A binder for this site must cover hydrophobic side chains on a helix and its neighbouring strands while accommodating the charged residues and loop backbone around them. Burying the greasy surface is favourable, but any polar group stripped of water along the way needs a new partner. The target is a peptidase dimerization domain-containing protein from Gammaproteobacteria, and the binder is a nanobody. All structures and binding outcomes here are predictions, with no measured affinities behind them.

Target sequence: LAIGVVTAINGASRGIIELTGKAGHAGTTPMDLRRDALAAAAEIILAVERRARAEPELVATVGHIETPGGAGNTVPGKVQMTLDLRSP

Starting nanobody: QVQLVESGGGLVQAGDSLTLSCAASGRTSGIIITGWFRQHPGKEREFVASIFHSGGSTYYADSVKGRFTISRDDVKNMVYLQMNSLKPEDTAVYYCAALSIELSGGIWELYLYWGQGTQVTVSS

This is the structural model for those sequences.
Amino acid sequence: LAIGVVTAINGASRGIIELTGKAGHAGTTPMDLRRDALAAAAEIILAVERRARAEPELVATVGHIETPGGAGNTVPGKVQMTLDLRSP
Amino acid sequence: QVQLVESGGGLVQAGDSLTLSCAASGRTSGIIITGWFRQHPGKEREFVASIFHSGGSTYYADSVKGRFTISRDDVKNMVYLQMNSLKPEDTAVYYCAALSIELSGGIWELYLYWGQGTQVTVSS
Repeated sequence: LAIGVVTAINGASRGIIELTGKAGHAGTTPMDLRRDALAAAAEIILAVERRARAEPELVATVGHIETPGGAGNTVPGKVQMTLDLRSP
Repeated sequence: QVQLVESGGGLVQAGDSLTLSCAASGRTSGIIITGWFRQHPGKEREFVASIFHSGGSTYYADSVKGRFTISRDDVKNMVYLQMNSLKPEDTAVYYCAALSIELSGGIWELYLYWGQGTQVTVSS
């Protein structure tokens, strides 16, 4: 991941995953210098999906995602998303 | 639970290579991502590299791309960081971390595990 620190609440079956990157202007931040928290979140979401699909007793849902302080022309520096883990 | 133990750190000269190992033990089947982080003196931990356990996708910090390689041996539960062309600015404590989804006491839970770290010192 090109971003800083992944923060998660240990031992939670419902919780918030917070990712920290570096905010920047979408038009002026070169792709090779980006620390895009939302791109990192997308990778984690897919890893969660694959883990749950490999485990018959697990359903996992990212039900909410937001970029606090975000804008359409801004490389996201922070993402918060929810994770719900349960058995069917 | 998972325990992570790093090894392979040491004192080397600029331009040398070094391989770090992260041994995972315990209930390792729930791990979805393993990564390496490093902490320079007086600074916060920074991301170095990660590998996704399904699909094997890898990511690298810009400062190490092209010089460092992360890899995984699923049978041995080992994740490696091959560090080539080391520079004095690579001097840091290197930490292994793993994000895991595990069944604990009948409840599915998310865990983030850290090793205790291994020192890498690169002299000029």

Numbering runs sequentially along each chain and follows no antibody scheme. At the outset, the nanobody's CDR1 and CDR2 loops lie against the target helix bearing Glu43, Ala47 and Arg51, while CDR3 reaches the adjacent strands and loops. Every substitution is in the nanobody, and each mutant is made from and compared with the working design, the best so far.

The first mutant combines Ile32→Glu, Ser54→Gly and Trp108→Tyr, and is a poorer predicted binder. Glu32 forms a salt bridge with target Arg51 but gives up Ala47, and Gly54 loses the serine's contact with target Arg50. Tyr108 still lies against target Leu58 and Leu85, but trades the tryptophan's hydrogen bonds to the Glu57 backbone and Ser87 for bonds to Ser13 and Glu55. The new polar contacts apparently fail to repay what is lost.

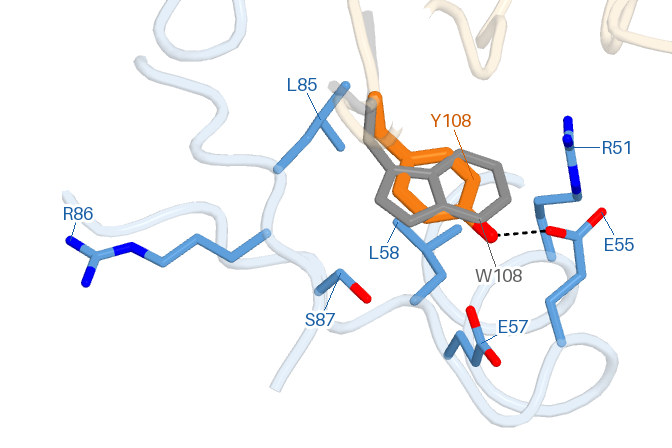
Trp108→Tyr beside target Glu55, Glu57, Leu58, Leu85 and Ser87, with the old side chain gray, the new one orange and target residues blue. The close-ups each come from a single predicted structure, whose polar contacts are dashed; the discussion ignores those that don't recur across predictions.

Pairing Ser50→Asp with Leu110→Lys gives a large predicted loss, and the nanobody can no longer be placed reliably. In the working design, Ser50 has no lasting contact, whereas Leu110 rests against target Ile17 and Leu83 and pairs its backbone with Gly11 and Ala12. A charge on that hydrophobic patch is a plausible cause, though Asp50 may contribute.

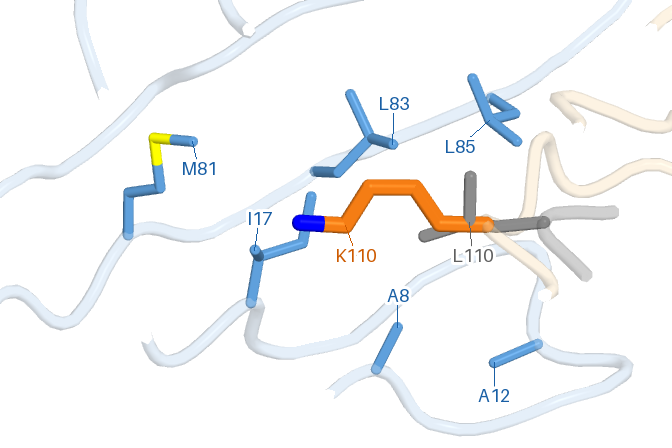
Leu110→Lys, laid onto the earlier design's pose, near target Ala12, Ile17 and Leu83.

With Trp108→Ile and Leu112→Phe, the mutant ranks far worse, again without a trustworthy binding mode. Isoleucine has neither the indole's breadth, which spans target Leu58 and Leu85, nor its hydrogen-bond donor. Leu112 binds target Asn10 through its backbone, as phenylalanine could too, so the missing tryptophan is the likelier explanation.

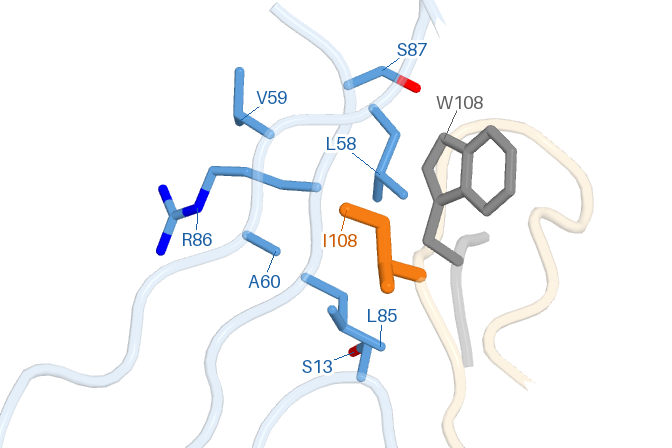
Trp108→Ile, superimposed on the earlier design's pose, with target Leu58, Leu85, Arg86 and Ser87.

Together, Ile32→Leu, Tyr59→Leu and Ile101→Gln are expected to reduce affinity sharply. The modelled complex is too uncertain to read, leaving only the old contacts as a guide. Ile101 sits among target Val48, Leu58 and Leu85, where an amide would probably be poorly satisfied, and leucine cannot reproduce Tyr59's hydrogen bond to target Glu43. The change at binder position 32, beside target Ala47, is chemically the mildest.

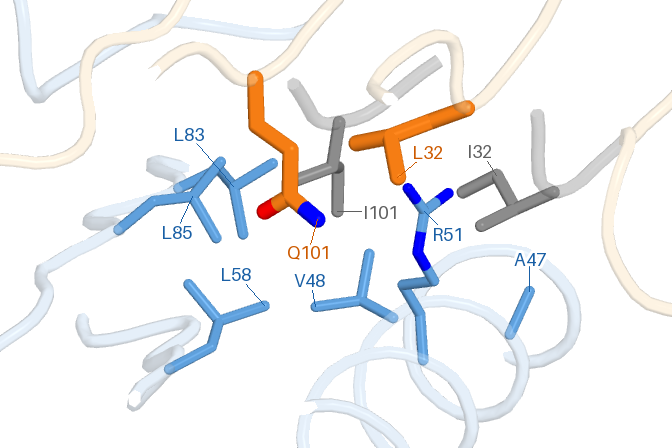
Ile101→Gln and Ile32→Leu with target Ala47, Val48, Arg51, Leu58 and Leu85.

The mutant carrying Glu109→Asp and Leu112→Gln is a better predicted binder and becomes the working design. Locally it gives up contacts: Asp109 only grazes the target where glutamate lay against Gly11 and Ala12, and Gln112 drops the backbone bond to target Asn10. The nanobody also shifts, losing Leu110's backbone pairing but gaining a hydrogen bond from Ser57 to target Glu43 and a salt bridge from Asp62 to target Arg35. The benefit may come from this repositioning.

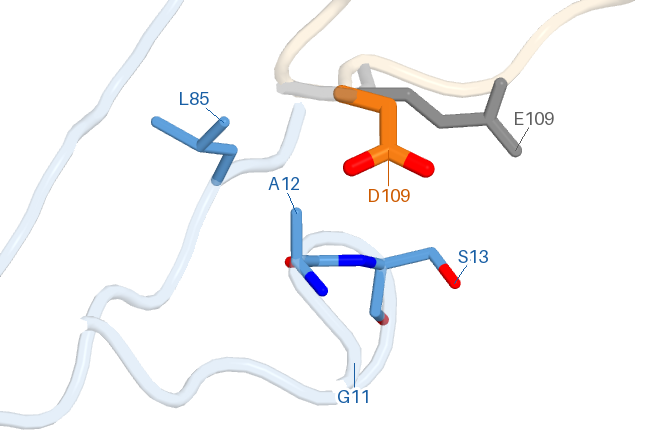
Glu109→Asp beside target Gly11, Ala12, Ser13 and Leu85.

Introducing Ser54→Leu and Gly55→Leu in CDR2 brings a predicted gain, and both are carried forward. Ser54 had hydrogen-bonded to target Arg50; leucine instead spreads across Glu43, Leu46, Ala47 and Arg50 of the helix. Leu55, replacing a glycine with hardly any contact, leans on target Glu43 and binds it through the backbone as the pose adjusts. The pair probably suits this helix because even its charged residues offer aliphatic stems to pack against.

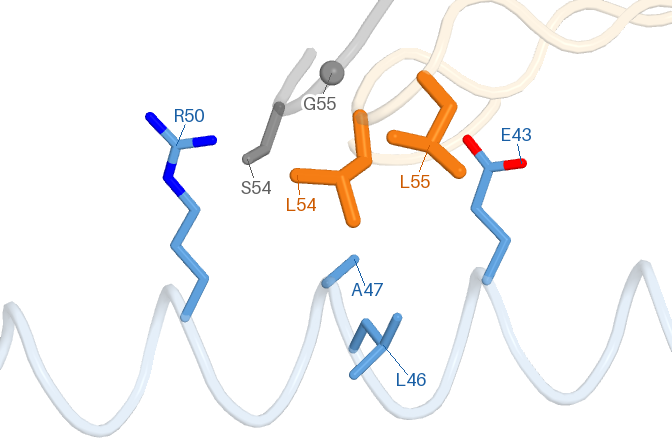
Ser54→Leu and Gly55→Leu with target Glu43, Leu46, Ala47 and Arg50.

In CDR1, Ser29→Asp with Ile32→Lys underperforms badly in silico, leaving no dependable pose. Ser29 had only brushed target Arg51, while Ile32 covered target Ala47. Lysine would bring a charge onto that small nonpolar surface, close to the helix's arginines. Since glutamate here also accompanied a loss, binder position 32 may need a hydrophobic side chain, although neither charge is tested alone.

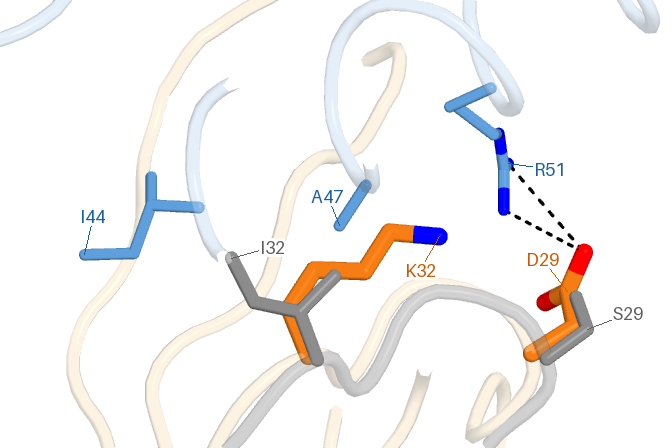
Ile32→Lys and Ser29→Asp near target Ile44, Ala47 and Arg51.

Combining Gly30→Gln, Gly106→Asn and Leu110→Gln produces a much poorer predicted binder. Gln30 settles against target Arg51 and Asn106 skims target Ser13, but Gln110 abandons the target's Ile17 and Leu83. The pose moves, and Trp108 loses its bond to the target Glu57 backbone. As with lysine, a polar replacement for Leu110 seems ill suited to the strand surface.

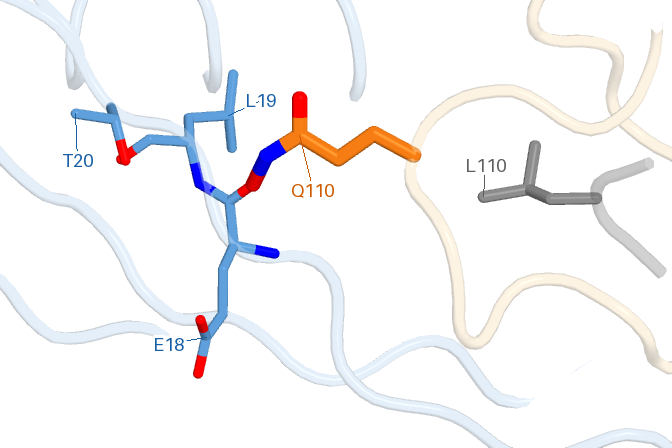
Leu110→Gln, with the old binder laid onto the new pose, near target Glu18, Leu19 and Thr20.

The next mutant, Ser50→Phe plus Tyr59→Glu, ranks far worse. Phe50 reaches target Ile3, but Glu59 makes only glancing contact where the tyrosine lay against target Arg35 and Ala40, and it forms no salt bridge with that arginine. Binder Phe52 and Leu54 also lose helix contacts. Either removing the ring at 59 or crowding position 50 could be unsettling CDR2.

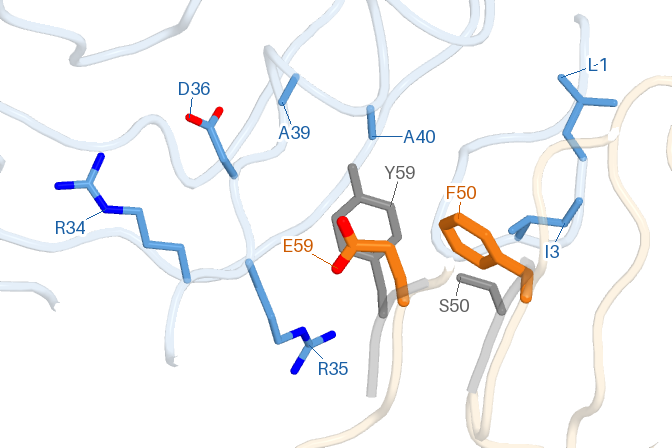
Tyr59→Glu and Ser50→Phe with target Ile3, Arg34, Arg35 and Ala40.

For Gly30→Leu with Ile107→Pro, the result is a large predicted loss. Leu30 makes fuller contact with target Arg51, and binder position 107 has no stable partner before or after, so local contacts do not explain it. Farther off, Leu54 loses target Arg50 and Tyr59 loses target Arg35. Removing a glycine and adding a proline both restrict the backbone, which might distort the loops.

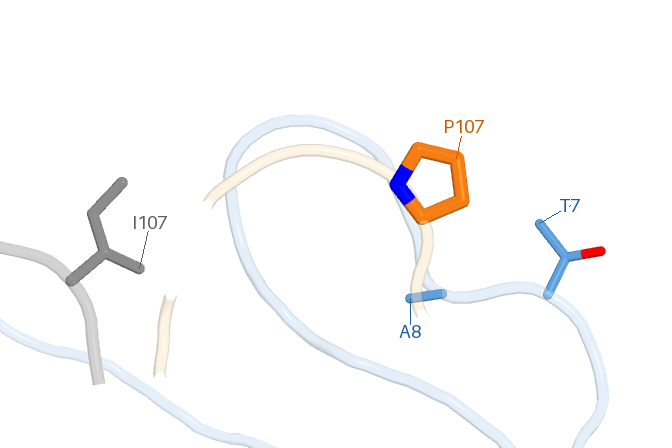
Ile107→Pro, with the old binder superimposed on the new pose, near target Thr7 and Ala8.

A mutant with Ile32→Leu, Ile33→Val and His53→Trp outperforms the working design in silico and replaces it. Leu32 keeps target Ala47 and adds Val48, while Val33 stays on target Ile44. Where histidine scarcely reached target Glu43, Trp53 lies across Ala47, Arg50 and Arg51, a reasonable setting for an indole because aromatic rings associate well with arginine. New backbone hydrogen bonds link Ile31 to target Arg51 and Gly56 to target Glu43. Fuller coverage of the helix probably underlies the gain, which belongs to the set as a whole.

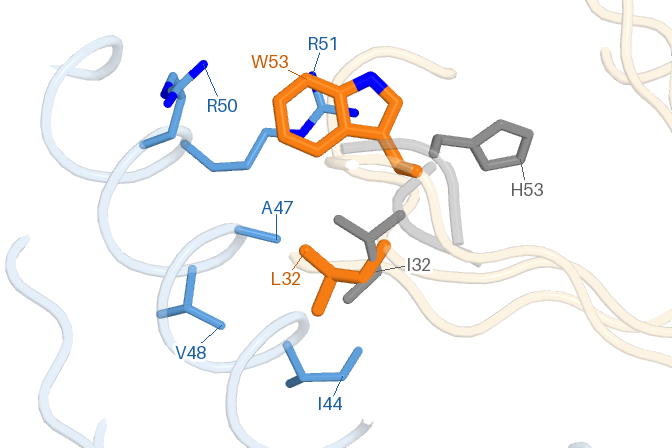
Ile32→Leu and His53→Trp with target Ala47, Val48, Arg50 and Arg51.

The reversions Trp53→His and Asp109→Glu leave predicted binding about the same, and are not kept. His53 surrenders the tryptophan's helix contacts, and Ile31 loses its bond to target Arg51. Meanwhile position 109 moves from target Ala12 and Ser13 to Gly11 and Ala12, and Leu110 regains backbone pairing with that alanine. Either these effects offset each other, or Trp53 contributes less than its contacts suggest.

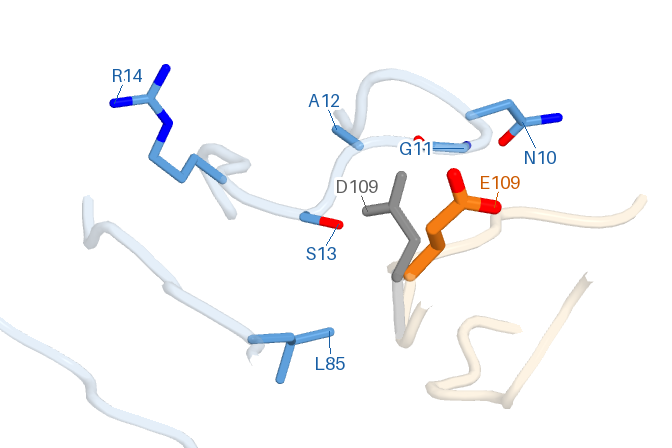
Asp109→Glu beside target Gly11, Ala12 and Ser13.

When Asp109→Glu is coupled with Gln112→Leu, the mutant ranks about level with the working design, which stays. Glu109 loses the aspartate's hydrogen bond to the target Ser13 backbone, while Leu110 again pairs with target Gly11 and Ala12. Binder position 112 is marginal with either side chain. This exactly undoes the earlier favourable pair, so its advantage seems to depend on the rest of the interface.

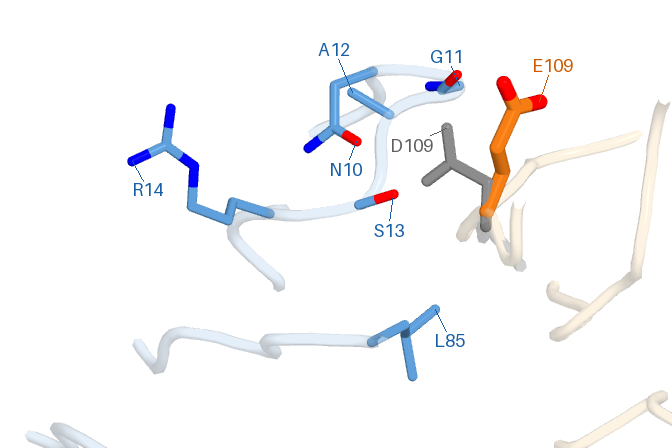
Asp109→Glu with the target segment from Asn10 to Arg14.

Making Val33→Ala and Leu99→Phe together yields no clear predicted gain or loss, and neither is retained. Alanine lets go of target Ile44, while phenylalanine fits against target Ile3 and Ile17, improving on leucine's faint contacts. Hydrophobic packing added in one place may compensate for that removed in another.

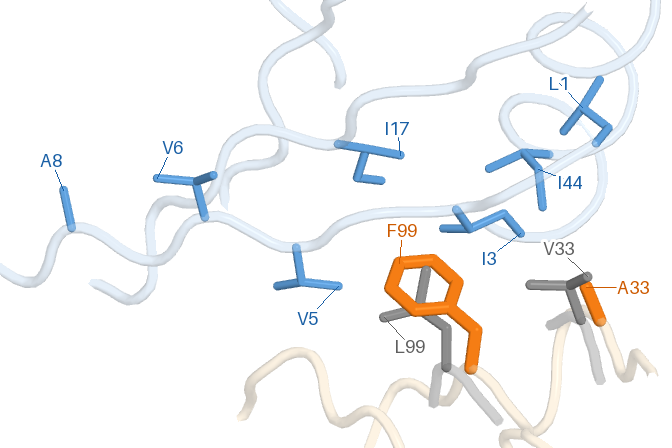
Leu99→Phe and Val33→Ala near target Ile3, Ile17 and Ile44.

Ile101→Phe and Asp109→Val are expected to leave affinity essentially unchanged, so the working design stands. Phe101 preserves contact with target Val48 and Leu85 and extends to Arg51, Leu58 and Leu83. Val109 lies against target Gly11 and Ala12 without the bond to Ser13. Binder position 101 appears to have room for a larger hydrophobe, and 109 seems not to require a charge.

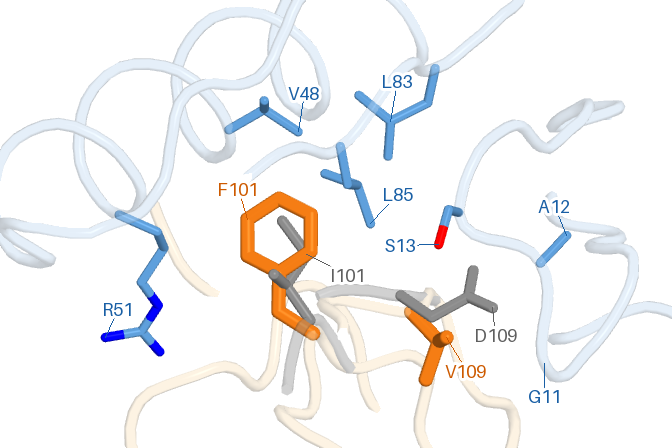
Ile101→Phe and Asp109→Val with target Gly11, Ala12, Val48, Arg51 and Leu85.

With Asp109→Glu and Gln112→Arg, the mutant performs comparably in silico and is set aside. Unlike the loosely placed glutamine, Arg112 hydrogen-bonds to the target Val6 backbone, and its own backbone binds target Asn10. Glu109 once more exchanges target Ser13 for Gly11. These extra bonds bring no evident advantage, perhaps because they merely replace bonds to water.

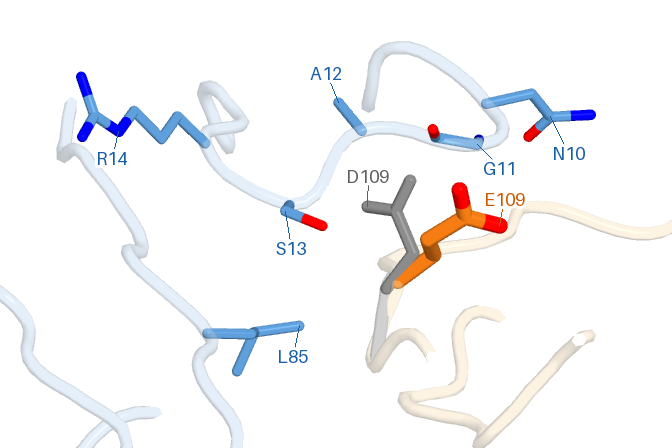
Asp109→Glu near target Asn10, Gly11, Ala12 and Ser13.

The combination of Leu54→Ala and Tyr59→Thr is a poorer predicted binder. Ala54 still meets target Glu43, Leu46 and Ala47, and adds a backbone bond to Arg50, but offers less surface. Thr59 contacts target Leu1 in place of Val5, Arg35 and Ala40, and Trp53 loses its packing against target Ala47 and Arg50. New backbone hydrogen bonds along CDR2 apparently cannot make up for the smaller side chains.

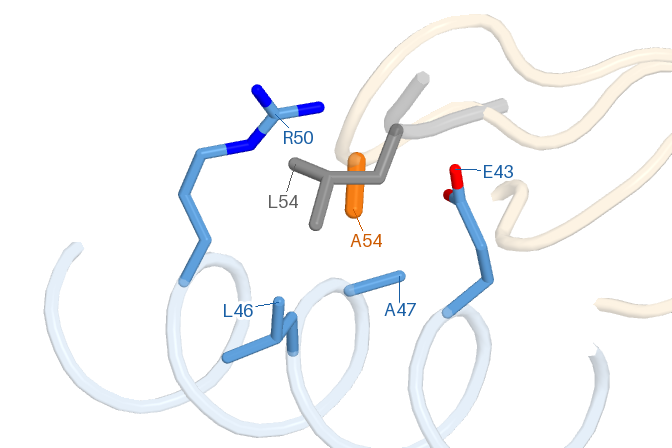
Leu54→Ala beside target Glu43, Leu46, Ala47 and Arg50.

The best design overall carries Ile32→Leu, Ile33→Val, His53→Trp, Ser54→Leu, Gly55→Leu, Glu109→Asp and Leu112→Gln. It is a far better predicted binder than the starting nanobody, and its interface is modelled with confidence.

Final nanobody: QVQLVESGGGLVQAGDSLTLSCAASGRTSGILVTGWFRQHPGKEREFVASIFWLLGSTYYADSVKGRFTISRDDVKNMVYLQMNSLKPEDTAVYYCAALSIELSGGIWDLYQYWGQGTQVTVSS

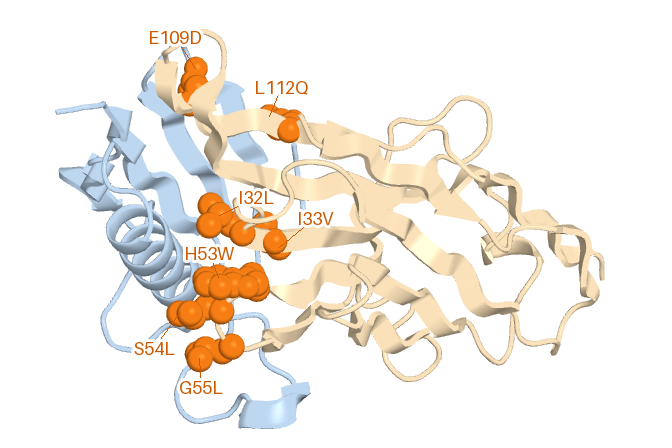
The whole final complex, with the target pale blue, the binder pale orange and side chains that differ from the start as orange spheres.

The predictions favour broad hydrophobic coverage of the target helix from Glu43 to Arg51. On the binder, that means leucines at 32, 54 and 55 alongside Phe52, with Trp53 fitting well but not shown to be necessary. Tyrosine is preferred at 59, where every mutant that replaces it ranks worse. Polar contacts frame this packing: binder residues 55 to 57 hydrogen-bond to target Glu43, the CDR1 backbone binds target Arg51, and Asp62 forms salt bridges with target Lys22 and Arg35.

In CDR3, the predictions favour isoleucine or phenylalanine at 101 against target Val48 and Leu85, tryptophan at 108 for both packing and hydrogen bonding around target Leu58 and Ser87, and leucine at 110 against target Ile17 and Leu83. The binder is more forgiving at 109, which accepts aspartate, glutamate or valine, and at 112, which accepts glutamine, leucine or arginine.

Because the substitutions come in groups, individual blame remains an inference. Still, the predicted losses argue against charge at binder position 32, polar side chains at 101 or 110, and smaller ones at 54, 59 or 108, and they suggest caution in replacing Gly30 or Ser50. Above all, they argue against giving up hydrophobic packing on this target for the sake of an extra hydrogen bond or salt bridge.